Designing a nanobody against a bacterial iron-molybdenum cofactor biosynthesis domain

The target was a bacterial protein containing a dinitrogenase iron-molybdenum cofactor biosynthesis domain, and the binder was a nanobody (VHH).

Target sequence: MLLSNPPEIQALRFGRIVIDNVVYNRDVIIFPDRVLSNWRRRDGHNLALEDLVEVLEGNPETIILGQGVFGRMKVSGDVREWITERGIELIVFRTEGARKAYNELREQRRVIAALHLSC

Starting binder: QVQLVESGGGLVQPGGSLRLSCAASRSISSLMAAGWYRQAPGKERESVASHWSGGTPWYADSVKGRFTISRDNAKNTVYLQMNSLKPEDTAVYYCTTMYDDSDPPSWGQGTQVTVSS

Backbone model:
């Protein structure tokens, strides 16, 4: 099933991302059909499953997590295992690597990307 | 620039197995991703399998349970083990790699797989 054009990341800098010609200055979740701005975590440096409720409700085949420019958002082994045991492909990189993965995969499968843009 | 050379293709009967190899000119221990695509005559190229660093392998629904992507870092080689082959698997198979200092992925020249009785 083809969706309309999934959003494309056009530029990425510390604390800033351009997606389909829209500038975002806060963390984002990119869905196949929309971008959610102002994504926040309870603990900004430690990602928990509760921070991913909207991601999981989007029924992704693939989740891409951007850890920030310096990788400060940590994804524990427990979170990784919970996701992968349910047959969901999980990709975790610092956010420039997450950008590369997202743009490569966005038209190949149902991808949801949650990106930390600063530290 | 990475050079990729695929091998291991050939003619096999339905139900048979093949292992494709992809030799890389650069160390693969630091890959962001490795993958396999295929293209059958008259069809668009499709992703078959991939493995992003730190994650679990991904497979297209048409090959799940039959194909396995793997690698041997000491030999700088990525593999695709193909079991229970079907005529529908007939295609040219291409290896891809991506490193964090390159964009877009590198591609090999391909190896032919033919499944027929």
């Amino acid at each position: 099933m083809l969706l309309s054009n999934p959003p494309e990341i056009q530029a990425l800098r510390f604390g800033r991302i351009v997606i389909d010609n829209v500038v975002y200055n806060r963390d984002v979740i990119i869905f196949p059909d929309r971008v959610l701005s102002n994504w926040r975590r309870r603990d900004g440096h430690n990602l928990a499953l509760e921070d991913l409720v909207e991601v999981l409700e989007g029924n992704p085949e693939t989740i891409i997590l951007g850890q920030g420019v310096f990788g400060r958002m940590k994804v524990s082994g427990d979170v990784r295992e919970w996701i992968t045991e349910r047959g969901i492909e999980l990709i975790v990189f610092r956010t420039e690597g997450a950008r590369k993965a997202y743009n490569e995969l966005r038209e190949q499968r149902r991808v949801i990307a949650a990106l930390h843009l600063s530290c | 620039q990475v050079q990729l050379v695929e091998s291991g293709g050939g003619l096999v009967q339905p139900g048979g197995s093949l292992r494709l190899s992809c030799a890389a000119s650069r160390s693969i221990s630091s890959l962001m991703a490795a993958g396999w695509y295929r293209q059958a005559p008259g069809k668009e190229r499709e992703s078959v399998a991939s493995h992003w660093s730190g994650g679990t392998p991904w497979y297209a629904d048409s090959v799940k349970g039959r194909f396995t992507i793997s690698r041997d870092n000491a030999k700088n080689t990525v593999y695709l083990q193909m079991n229970s082959l079907k005529p529908e698997d007939t295609a040219v198979y291409y290896c891809t790699t991506m490193y964090d200092d390159s964009d877009p992925p590198s591609w090999g020249q391909g190896t032919q797989v033919t499944v027929s009785s």

The site comprised a helical stretch (target E96, G97, R99, K100, A101, E104, L105 and Q108), strand residues E89, L90, I91 and F93, and loop residues E61 and R109. Numbering runs sequentially along each chain, without an antibody scheme. All structures and binding effects here were computed and would need experimental confirmation. Each mutant was made from the best design so far, the incumbent, and compared with it.

1. If M32→Y + W58→Q were made, the binder was predicted to bind far worse. Binder M32 in CDR1 had rested against target F93, G97 and K100, while W58 in CDR2 had hydrogen-bonded to target E61 and lain against E89 and R109. The mutant could not be placed reliably. A stiffer residue at 32 or the loss of the broad ring at 58 may have been responsible.

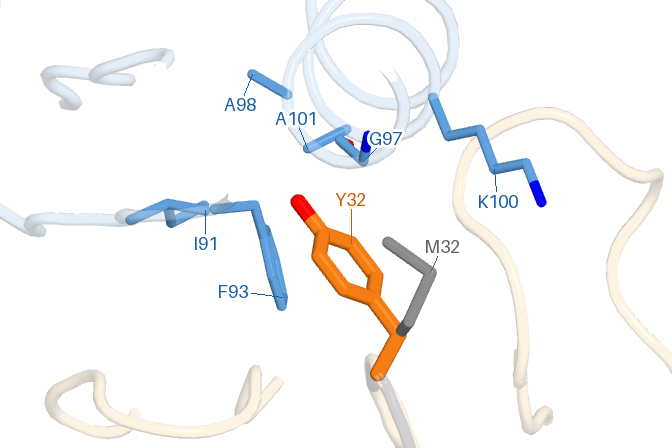
M32→Y, overlaid on the incumbent's pose near target F93, G97 and K100, with the old side chain gray, the new one orange and target residues blue. Throughout, dashed lines are the polar contacts of just the one model drawn; the discussion ignores those that don't recur across predictions.

2. D100→E + D103→M rendered the binder less potent in the prediction. In CDR3, E100 kept the backbone hydrogen bond to target K100. D103 had formed a salt bridge with target R99, and the uncharged methionine found no lasting partner, a plausible source of the loss.

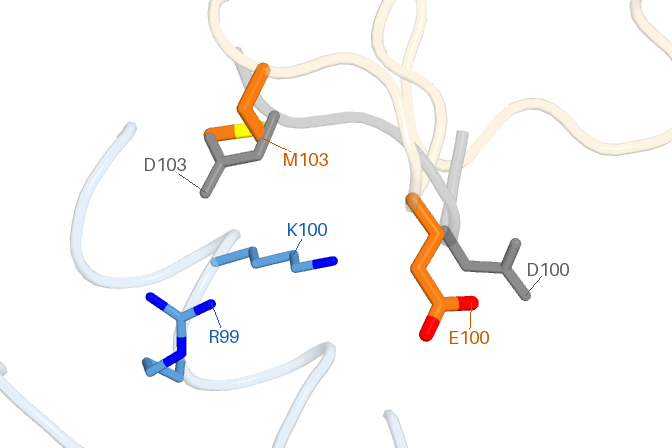
D100→E + D103→M beside target R99 and K100.

3. Introduced into this binder, S50→N + G54→L + D101→E was a large predicted setback. Binder S50 in CDR2 had hydrogen-bonded to target R109, G54 had made no steady contact, and D101 in CDR3 had only grazed target K100. No dependable pose emerged. All three replacements were larger, so crowding was a possible cause.

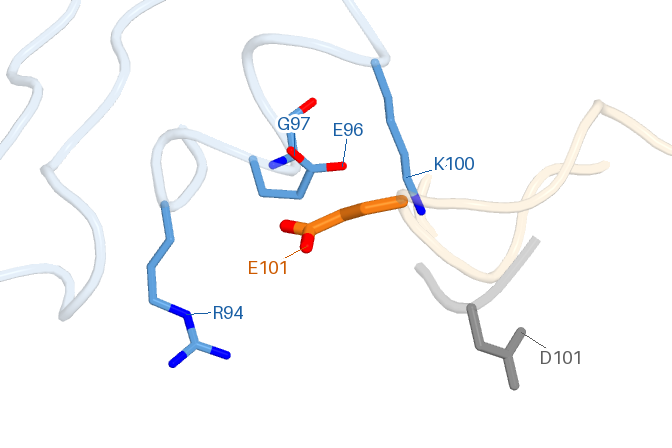
D101→E, overlaid on the incumbent's pose near target R94, E96, G97 and K100.

4. With M32→L + D103→S, the binder was expected to bind far worse. Binder L32 still met target F93 and K100 but no longer G97, perhaps because branched leucine lacks methionine's reach. S103 gave up the salt bridge to target R99 without replacing it. The two effects could not be separated.

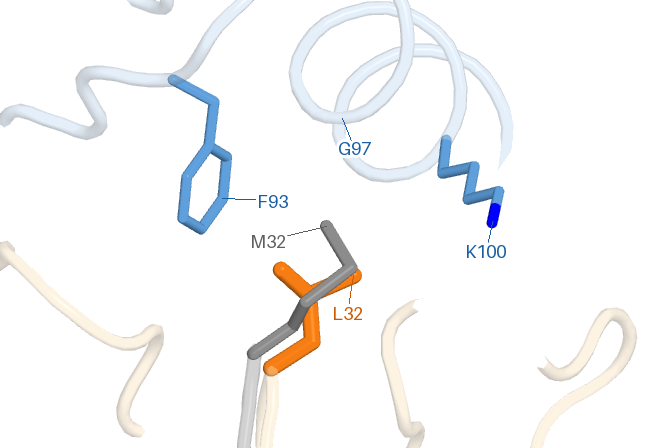
M32→L beside target F93, G97 and K100.

5. M32→L + W52→S made the binder much less potent, as modelled. Binder W52 in CDR2 had spanned strand and helix, touching target I91, F93, A101, E104 and L105. Serine could hardly cover that largely hydrophobic patch, which might explain the lack of a credible pose. However, M32→L had also been part of the previous setback.

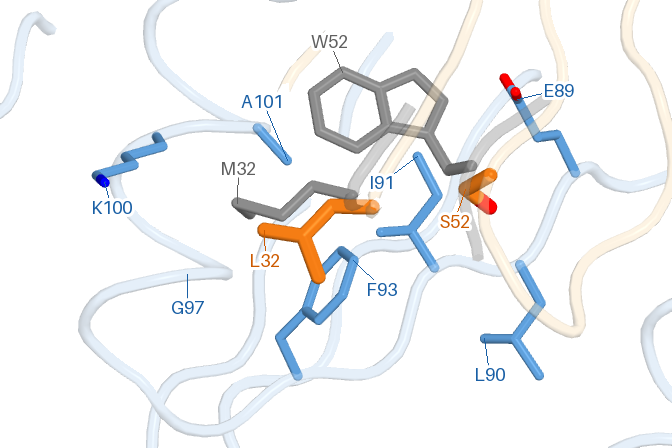
M32→L + W52→S, overlaid on the incumbent's pose near target I91, F93, G97 and A101.

6. In this binder, S50→W + W52→K + S53→F was a severe computed setback. The CDR2 serines had bonded to target R109 and leaned on target F93, respectively, with W52 on the hydrophobic patch between them. The mutant had no trustworthy pose. A charge on that patch and bulky rings on either side were all plausible liabilities.

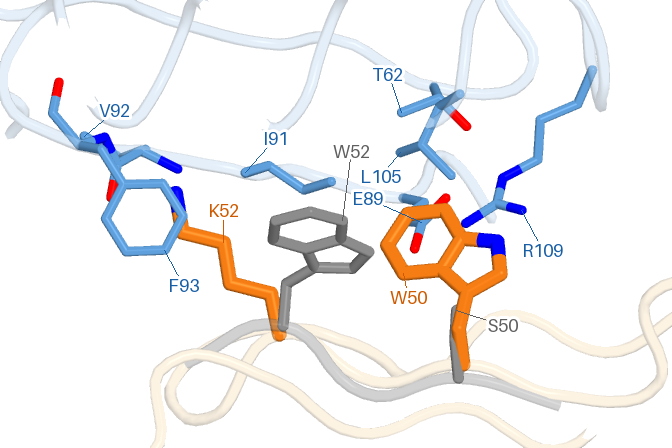
S50→W + W52→K, overlaid on the incumbent's pose near target I91, F93, L105 and R109.

7. If S50→K + G54→R + T56→S were made, predicted binding was far worse. Binder K50 traded the hydrogen bond to target R109 for a salt bridge with E104. R54, where glycine had made no steady contact, bonded to target Q67 and the V92 backbone and touched F93, but lay near the like charge of R80. S56 bonded to the target L90 backbone, whereas threonine had only brushed E89. Binder W58 also lost its bond to target E61. Repulsion and the broken bonds may have outweighed the new contacts.

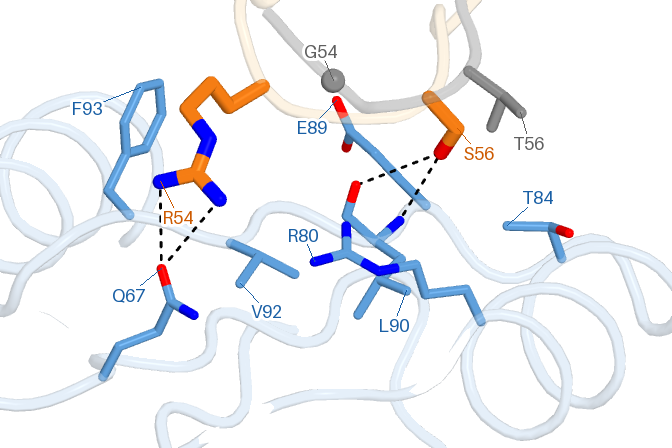
G54→R + T56→S beside target Q67, R80, L90, V92 and F93.

8. W58→D + D103→Y rendered the binder far less potent by prediction, and its position on the target became uncertain. Aspartate replaced a ring that had contacted target E61, E89 and R109, potentially putting negative charge near two glutamates. Tyrosine could not reproduce the salt bridge from binder D103 to target R99.

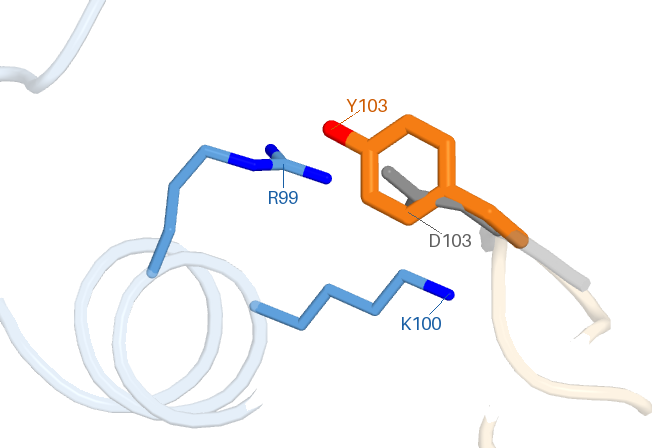
D103→Y, overlaid on the incumbent's pose near target R99 and K100.

9. Introduced together, S53→L + G55→S + D103→N was a predicted improvement, and this mutant became the incumbent. Binder L53 lay against target F93 as serine had, presumably offering the ring more nonpolar surface. S55 in CDR2 brushed target I91 as well as L90, which glycine had already grazed. N103 had no steady contact, so the salt bridge to target R99 was dispensable in this combination. No single mutation could be credited.

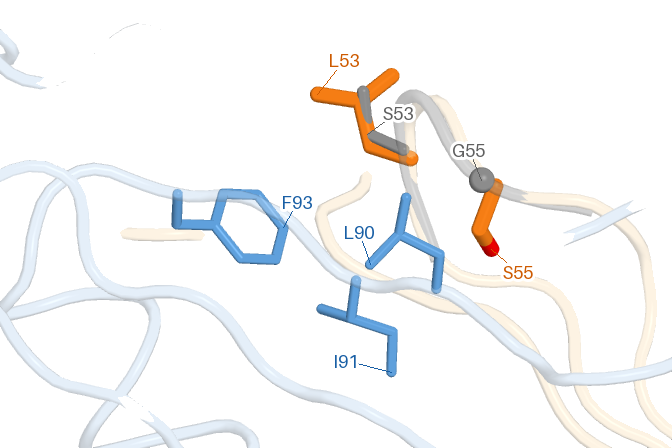
S53→L + G55→S beside target L90, I91 and F93.

10. With D100→N + S102→G + P105→F, the binder was computed to bind worse than the new incumbent. Binder N100 lost the backbone hydrogen bond to target K100, which G102 only grazed, as serine had. F105 pressed on target E104 more than proline had, but binder M98 lost its contact there. Removing a proline and adding a glycine may have loosened CDR3.

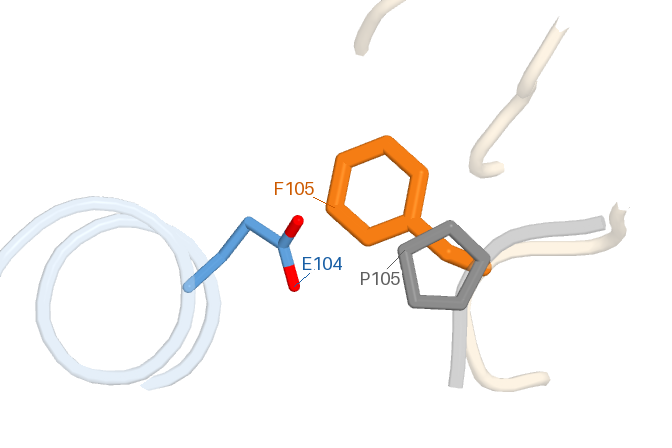
P105→F beside target E104.

11. T56→E + S102→N left predicted potency about the same, and the incumbent stayed. Binder residue 56 still just brushed target E89, and residue 102 lost its faint contact with target K100. That lysine exchanged its bond with the binder D100 backbone for bonds with the Y99 and D101 backbones, and gained contact with M98. These shifts apparently balanced out.

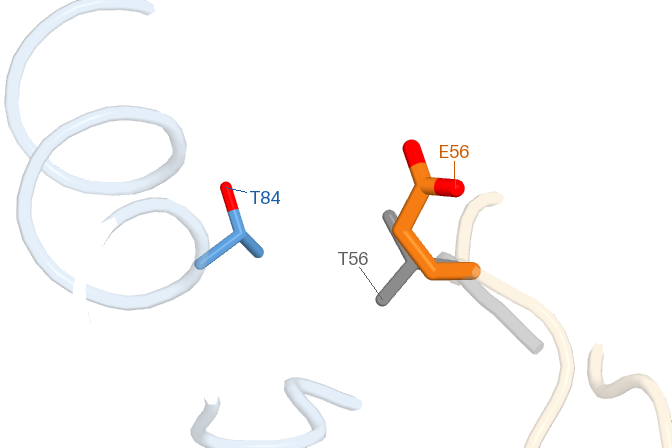
T56→E beside target T84.

12. Introduced into the incumbent, S50→D + D100→Q was a major predicted setback. The original binder residues had hydrogen-bonded to target R109 and, through the backbone, to K100. Aspartate might seem a good partner for arginine, yet no reliable pose resulted. Position 50 may have been too tight for it, although D100→Q could also have contributed.

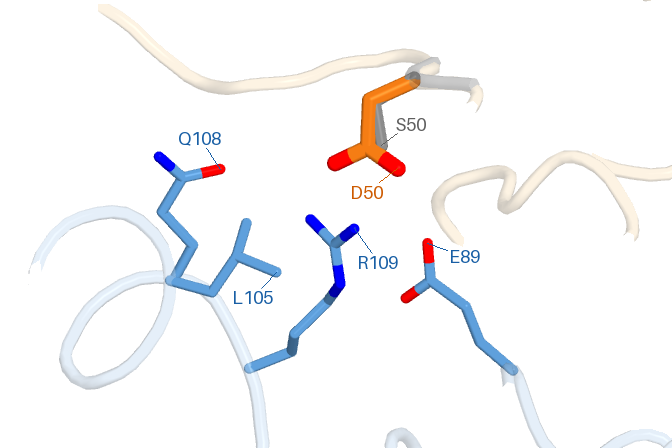
S50→D, overlaid on the incumbent's pose near target E89, L105, Q108 and R109.

13. If L53→F + P105→T were made, the binder was expected to bind far worse. Binder F53 scarcely touched target F93, against which leucine had packed. T105 turned proline's slight contact with target E104 into a hydrogen bond, and the binder Y99 and D101 backbones bonded to target K100. These gains did not explain the outcome; poorer packing at 53 or lost proline rigidity might have.

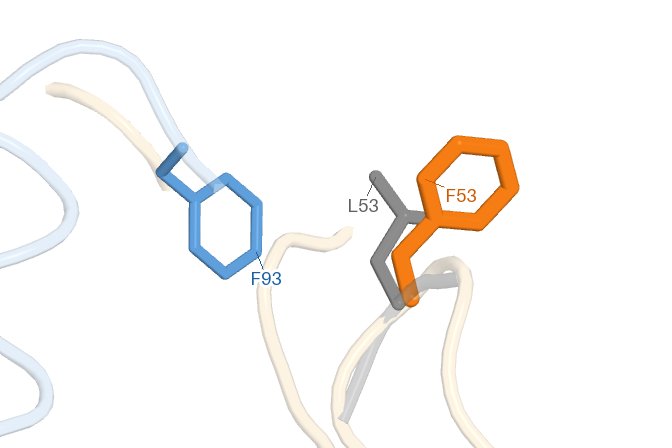
L53→F beside target F93.

14. S50→V + S55→N + P105→S rendered the modelled binder much less potent, with no convincing pose. Valine lacked the hydroxyl with which binder S50 could bond to target R109. S55 had only skimmed target L90 and I91, and P105 target E104, so changes there may have acted through loop shape.

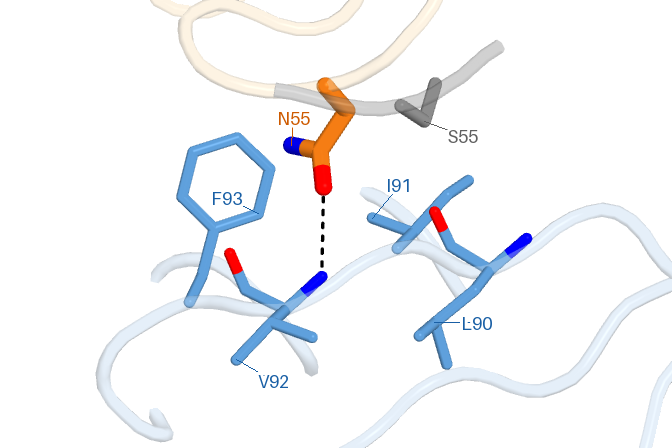
S55→N beside target L90, I91, V92 and F93.

15. In the incumbent, D100→E + P104→A was a predicted improvement, and this mutant took its place. Binder E100 kept the backbone bond to target K100, and residue 104 made no steady contact before or after. Elsewhere in CDR3, M98 moved from target E104 to K100, the S102 backbone bonded to K100, and N103 hydrogen-bonded to target R99. The loop seemed to have settled more favorably on the helix. D100→E had also appeared in the weaker mutant 2, so its effect may have depended on its companions.

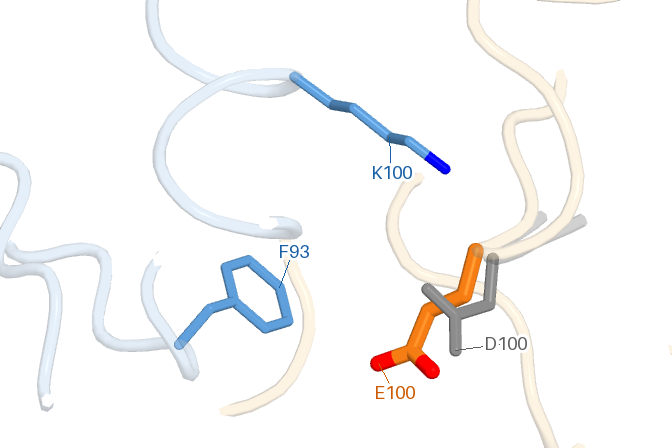
D100→E beside target F93 and K100.

16. With S50→Y + S55→A + T56→V, the binder was predicted to bind far worse, and the incumbent stayed. Binder S50 had bonded to target R109, while S55 and T56 had lightly touched the target strand around E89. The mutant could not be positioned with confidence. Tyrosine may have crowded position 50, though the other mutations each removed a hydroxyl and could not be excluded.

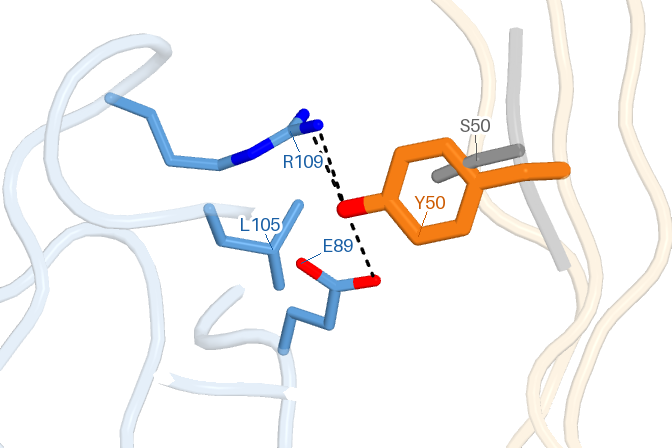
S50→Y, overlaid on the incumbent's pose near target E89, L105 and R109.

The best design was mutant 15, carrying S53→L + G55→S + D100→E + D103→N + P104→A. Its interface was modelled with confidence, and it was predicted to bind far better than the start.

Final binder: QVQLVESGGGLVQPGGSLRLSCAASRSISSLMAAGWYRQAPGKERESVASHWLGSTPWYADSVKGRFTISRDNAKNTVYLQMNSLKPEDTAVYYCTTMYEDSNAPSWGQGTQVTVSS

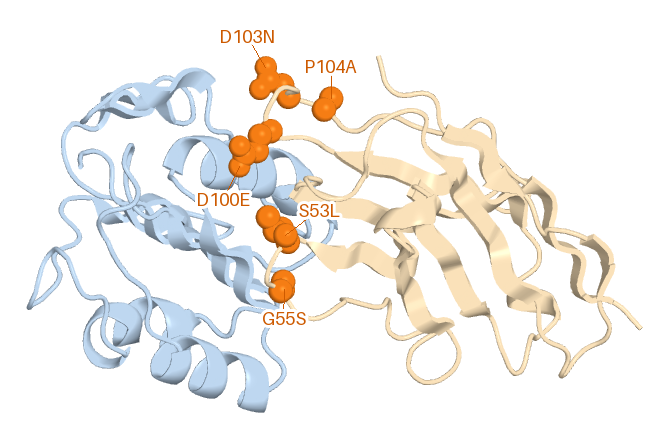
The final complex, with the target pale blue, the binder pale orange and side chains that differ from the start as orange spheres.

Because mutations came in groups, the lessons for individual positions remained inferences. The predictions favored a hydrophobic center, with binder W52 over target I91, F93, A101 and L105, and flexible M32 and aliphatic L53 against F93. Around it, they favored small, polar S50 toward target R109 and the broad ring of W58 beside E61 and E89. Framework Y37, never varied, hydrogen-bonded to target E104 and Q108. In CDR3, they favored backbone bonds from E100 and S102 to target K100, M98 against that lysine, polar N103 toward R99, and P105 against E104.

The predictions argued against replacing S50, either tryptophan, M32 or P105, against phenylalanine at 53, and against positive charge near target R80. Extra hydrogen bonds alone did not ensure better predicted binding; the gains came with the central contacts preserved and the neighboring loop residues adjusted.